# A nanobody against a Massilia DUF6968 protein

The starting design was a nanobody (VHH) with no well-defined place on its target, a DUF6968 domain-containing protein from Massilia. Nothing here rests on binding measurements: every structure and every effect is a prediction.

Target sequence, possibly a single domain of the protein: MEDDISDVISERRLSLATDDGSIASIIVRIGRPLCVAGPEVYRCHFQFLGFDNNKIRYAEGDDSMQALILALTKIASHLYTSAEFRSMRLTLDGQCNLGFPLFVSDHQSTLFPDPIGLLLI

Starting nanobody: QVQLQESGGGLVQPGGSLRLSCIASGRNFSKFNVGWFRQVPGKERTFVSGIDGEDDSTYYVNSVKGRFTISRDRAKNTVYLQMNSLKPEDTAVYYCAASHVLTLSQYWGQGTQVTVSS

Predicted structure:
């Protein structure tokens, strides 16, 4: 393994129905937000083991909290726009709601009776 | 509340065909990812086929490729599973499930029995 996130603070196991009918596991991992280069830049790394070639990705923020929140939203965006998810093959315990936060704009919120801000599952 | 209803199941001989329908009551179905799943008693529910809610791209488990076709009729607010060349191994309860592309709300139907036997 070339690189892994060095300080994982949370994980979640997802299930992927593969073309042969078996179930594979995908592990979503998120690392501790860390200050990088100067006092105004924080990075929060995340990774999908068994998905996306295990590529380590990150979000940047002005502090550790913002970097973490943005990493969670990037995780959600990456998973929910994937072909695996849109084909109904990617699940959390049999559910399509993978439990990652989803930010909706005011425009998108008018598609439903109640506004949906930061949705936590 | 969205309610999904499957229809079109039944008893058919090997080599026969059935067409399953999935209809949503009270709501436009056009922005939903839709999947067909099947379950044999004593086993977990398994993926059969799916259709993307944005561009209608289709996906199939290998055991049904070339025999099953998923499609969407937006005018009738319906998703179909055309099942041809049916085998005894296809015998199961078939469920449709839908997930909204934006809110990820998820809904399941009640299931429809498909039985393939002589």

Residues are numbered sequentially along each chain, without an antibody numbering scheme. All changes were in the binder, and each variant was built on and compared with the template, meaning the best design up to that point.

## The CDR2 side

Computationally, the binder carrying I51L in CDR2 and Y59Q in the same loop bound less well than the starting design. Neither design had a reliable placement, so contacts could not explain the difference, and the two changes could not be separated. Both were dropped.

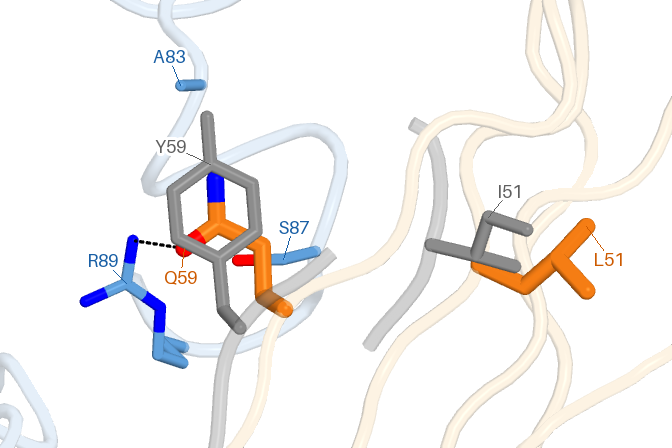
Y59Q and I51L with target A83, S87 and R89; in the close-ups, old side chains are gray, new ones orange and target residues blue. In every panel, a dashed line is a polar contact in that particular model; the text follows the consensus of the predictions, so the two can differ.

One would expect a variant pairing Y59F with the CDR3 change A98G to bind about as tightly as the template. It did have a definable pose, with binder F59 resting against target D19, S87 and R89, and binder G98 grazing target M88. A clearer placement brought no predicted gain, however, and the starting design remained the template.

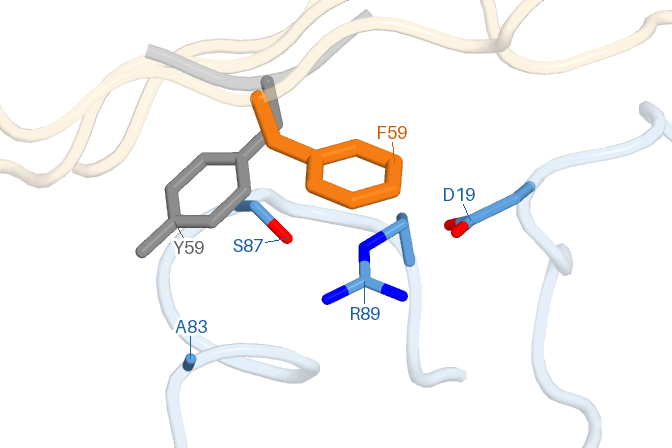
Y59F with target D19, A83, S87 and R89.

My guess from the models is that Y59H greatly strengthened binding. Where the tyrosine design had lacked a settled pose, binder H59 lay against target S87 and R89 and formed a hydrogen bond to target D19. Histidine offers a flat ring, shorter than tyrosine's side chain, with a nitrogen that can donate a hydrogen bond to a carboxylate. That combination probably suited this polar site. Y59H entered the template.

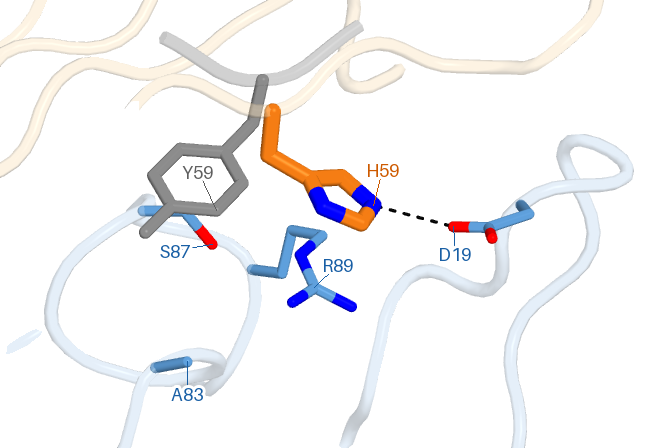
Y59H with target D19, A83, S87 and R89.

## CDR3 and the target's nonpolar surface

In the computation, the binder carrying L104W in CDR3 bound far less well than the template. Binder L104 had nestled against target Y80, F85 and L102, a largely hydrophobic cluster. With tryptophan, the complex could no longer be placed reliably, which suggests that the large, rigid indole did not fit. Leucine stayed.

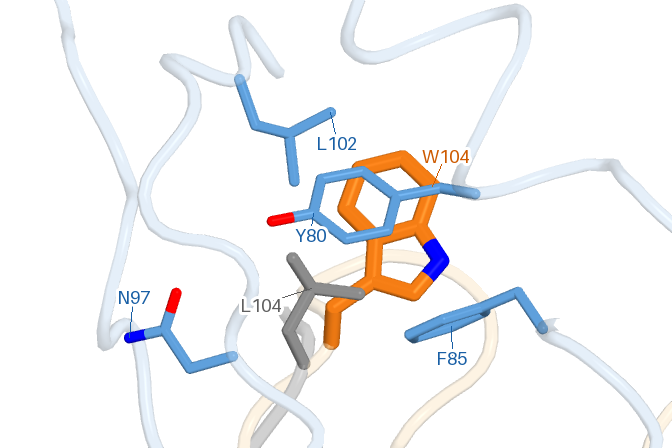
L104W with target Y80, F85, N97 and L102.

The S99I variant, also in CDR3, would be expected to bind more tightly than the template. Binder S99 had touched target M88 and C96, and isoleucine extended that reach to F85 and N97. Hydrogen bonds also appeared nearby: from the backbone of binder L104 to target N97, and from binder Q106 to target Q95 and the backbone of N97. The branched side chain may have helped seat the loop in this template. S99I was carried forward.

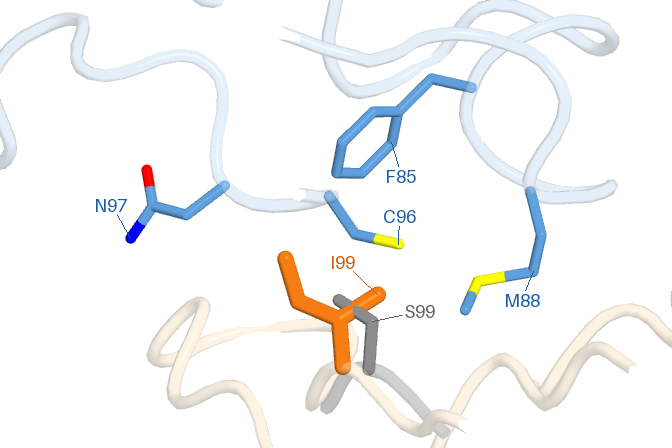
S99I with target F85, M88, C96 and N97.

## CDR2 and the target's charged residues

My prediction is that H59N sharply weakened binding. Binder H59 had bonded to target D19 while leaning on S87 and R89, whereas the asparagine variant had no dependable pose. Asparagine can also donate a hydrogen bond, so polarity alone seemed insufficient. The ring's shape and the position of its donor probably both mattered, and histidine was retained.

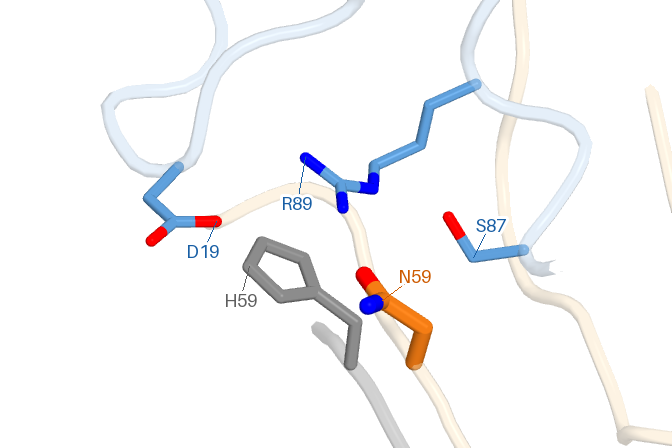
H59N with target D19, S87 and R89.

Computationally, the binder carrying D52Y in CDR2 compared very unfavorably with the template. Binder D52 had sat against target R86 and formed a salt bridge with it. Tyrosine removed the negative charge and added bulk, and the pose became uncertain. Either effect could have been responsible, so the likely preference was for a small acidic partner beside this helical arginine. The change was discarded.

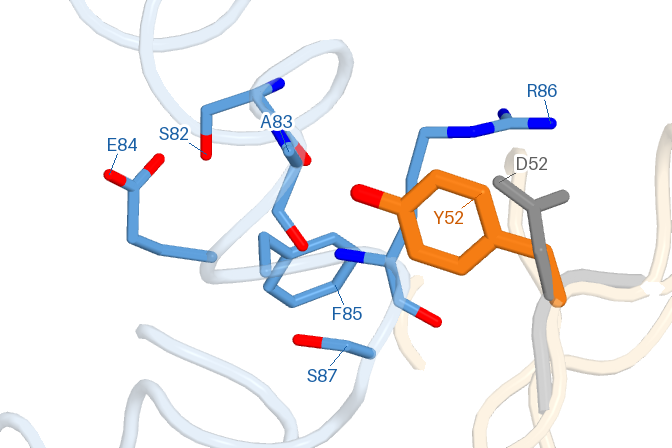
D52Y, with the variant laid onto the earlier design's pose, beside target residues S82 to S87, including R86.

One would expect the I51W variant to bind much more weakly than the template. Binder I51 had only brushed target R86, yet tryptophan left the complex without a reliable placement. So faint a contact hardly explained the loss. This position usually faces into the nanobody fold, and a bulky ring may have disturbed the support for CDR2. Isoleucine stayed.

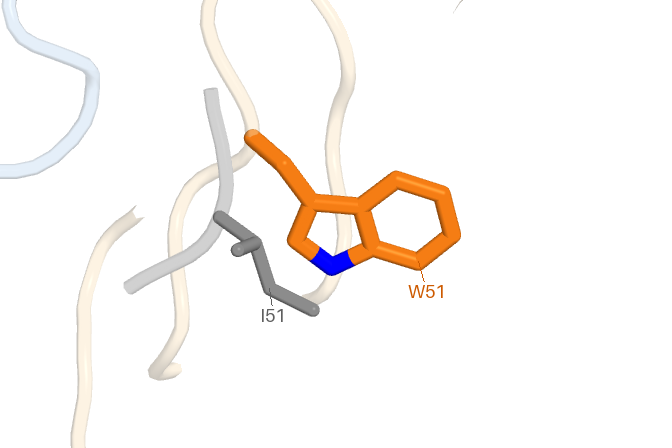
I51W, with no target residue close enough to be drawn.

## CDR3 beside target F85

My reading of the models is that L104Q greatly weakened binding. Like leucine, binder Q104 touched target Y80, F85 and L102 and kept the backbone hydrogen bond to N97, but the pose shifted. Having the same neighbors does not guarantee the same fit: an amide is costly to bury against nonpolar groups. Together with L104W, this suggested a need for a medium-sized hydrophobic side chain, and the template kept its leucine.

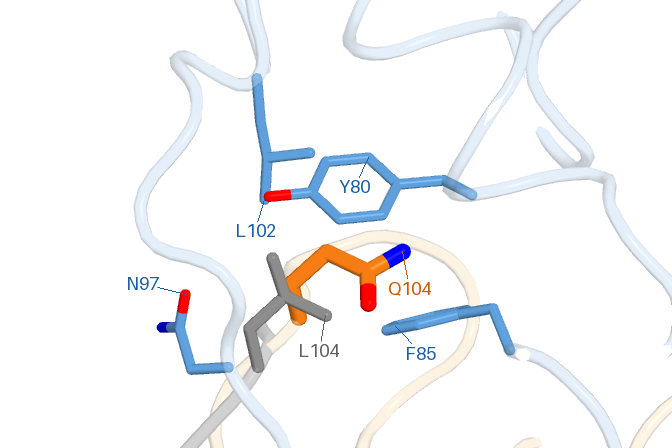
L104Q with target Y80, F85, N97 and L102.

As modelled, the binder carrying I99V bound less well than the template. Valine, one carbon shorter, still met target F85, M88 and C96 but no longer reached N97. That was the visible difference, although one comparison could not establish it as the cause. I99V was not kept.

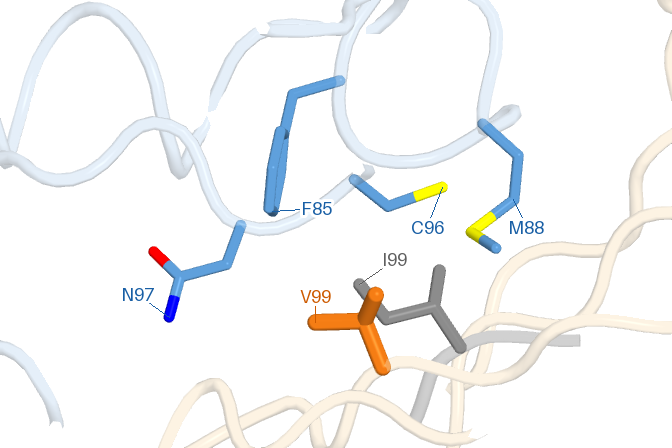
I99V with target F85, M88, C96 and N97.

## The CDR1 and CDR2 periphery and the target's M88 region

A variant combining N28D in CDR1 with T58A in CDR2 would be expected to bind more tightly than the template. Neither position made a lasting contact with the target, before or after, so the contacts gave no explanation. An indirect effect on loop shape or charge was possible, but neither change could be credited individually. Both joined the template.

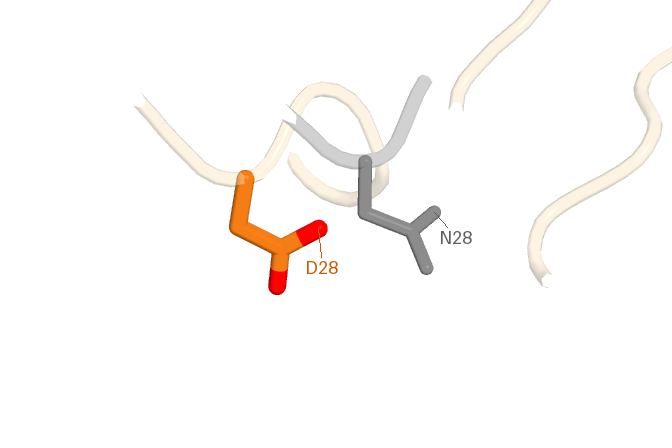
N28D, with no target residue close enough to be drawn.

My guess from the computation is that D55G in CDR2, together with I99A, left binding about unchanged. Binder position 55 had no persistent target contact as either residue. Binder A99 kept target M88 and C96 but gave up F85 and N97. Binder L104 traded its backbone hydrogen bond to target N97 for a simple contact, binder Q106 lost its bond to target Q95, and the binder's framework residue F47 lost touch with target M88. Neither change was adopted.

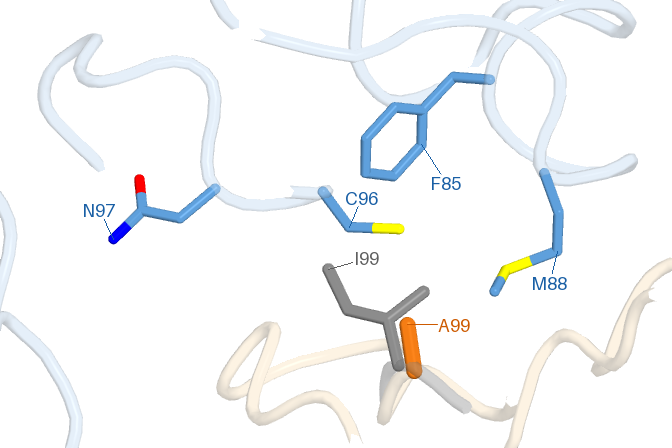
I99A with target F85, M88, C96 and N97.

Computationally, the binder carrying I99A alone bound comparably to the template. Alanine again touched only target M88 and C96, and the same interactions of binder F47, L104 and Q106 disappeared. There was thus no sign that D55G had been masking a penalty, and those interactions appeared dispensable in this background. The template stood.

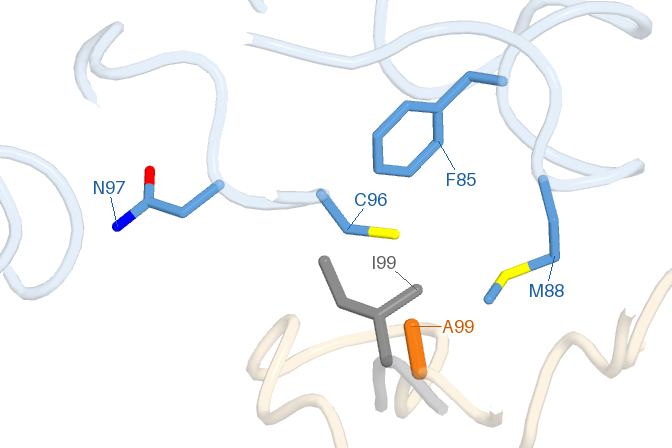
I99A with target F85, M88, C96 and N97.

One would expect the CDR1 variant N33D to bind far more weakly than the template. Binder N33 had rested against target R86 and M88, and with aspartate no trustworthy pose emerged. An acid near an arginine can look attractive, but this one would also have bordered a methionine and shared R86 with binder D52. Partial burial of the charge, or repulsion between acids, may have outweighed any attraction. The neutral amide stayed.

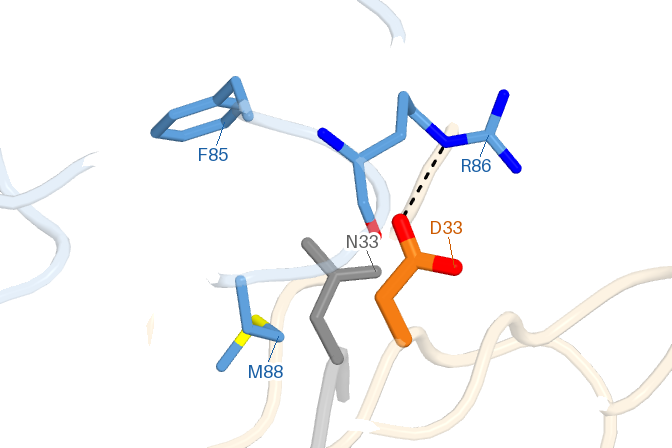
N33D with target F85, R86 and M88.

My prediction is that I51W, made on the template now containing N28D and T58A, weakened binding. This time a pose held, and binder W51 skimmed target R86 just as isoleucine had. The penalty was milder than before, but the contacts still did not explain it, consistent with an indirect effect within the binder. The change was set aside.

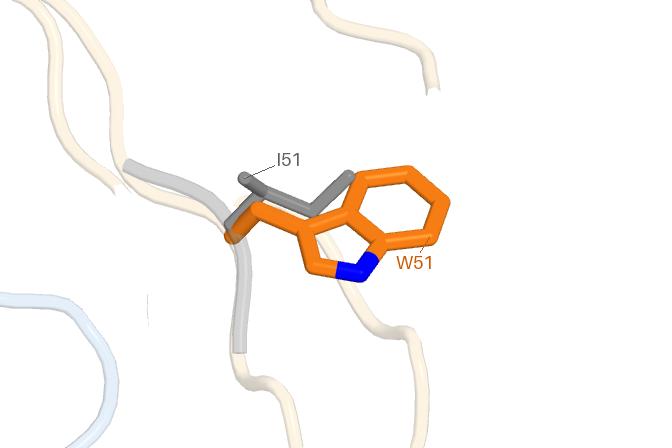
I51W, with no target residue near enough to be drawn.

## The contact with target M88 and C96

In the models, the binder carrying I99S bound comparably to the template. Serine touched only target M88 and C96, and binder F47, L104 and Q106 lost the same interactions as with alanine, while binder H59 gained a hydrogen bond to target R89. That bond may have offered some compensation, although alanine had managed without it. Isoleucine remained, but its earlier advantage over serine now looked either uncertain or dependent on the surrounding sequence.

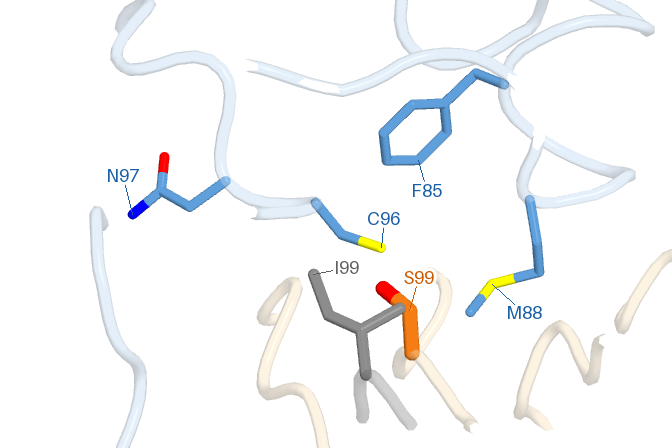
I99S with target F85, M88, C96 and N97.

The I99L variant would be expected to bind more weakly than the template. Leucine met the same target residues as isoleucine, namely F85, M88, C96 and N97, so the contacts did not account for the decline. Its different branching may have fitted awkwardly in a spot that smaller alanine and serine could simply leave partly empty. Isoleucine was kept.

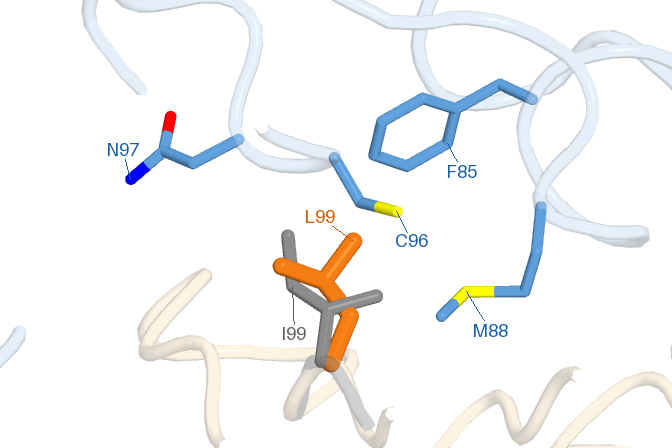
I99L with target F85, M88, C96 and N97.

## What this target asks of a binder

The best design carried N28D, T58A, Y59H and S99I. It was predicted to bind far better than the starting design, with an interface modelled at moderate confidence.

Final sequence: QVQLQESGGGLVQPGGSLRLSCIASGRDFSKFNVGWFRQVPGKERTFVSGIDGEDDSAHYVNSVKGRFTISRDRAKNTVYLQMNSLKPEDTAVYYCAAIHVLTLSQYWGQGTQVTVSS

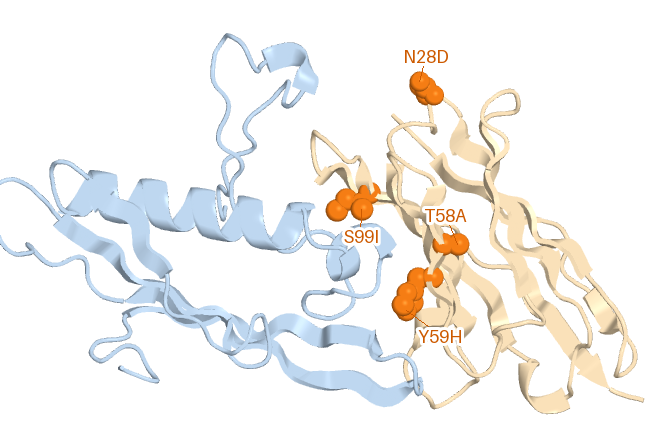
The whole final complex, with the target in pale blue, the binder in pale orange and the side chains that differ from the start as orange spheres.

The predictions favored four main features. Binder position 59 did best with histidine, bonding to target D19 and lying against S87 and R89. Position 52 favored a small acid paired with target R86, and position 33 a neutral amide beside target R86 and M88. Position 104 favored a medium-sized aliphatic side chain against target Y80, F85 and L102.

Binder position 99 was less clear-cut. Isoleucine was a reasonable choice, but alanine and serine matched it in the later template, while valine and leucine each fell short of it. The D28 and A58 pair was favored without any steady contact.

Other binder residues completed the modelled interface but were never varied. F47 met target A17, M88 and R89, E54 met target R86, and N62 hydrogen-bonded to the backbone of target D19. The binder's own L102 touched target F112, Q106 bonded to target Q95 and the backbone of C96 and N97, and W108 bonded to target Q95.

The predictions argued against bulky aromatics at binder positions 51, 52 and 104, a polar amide at 104, an acid at 33, and asparagine in place of histidine at 59.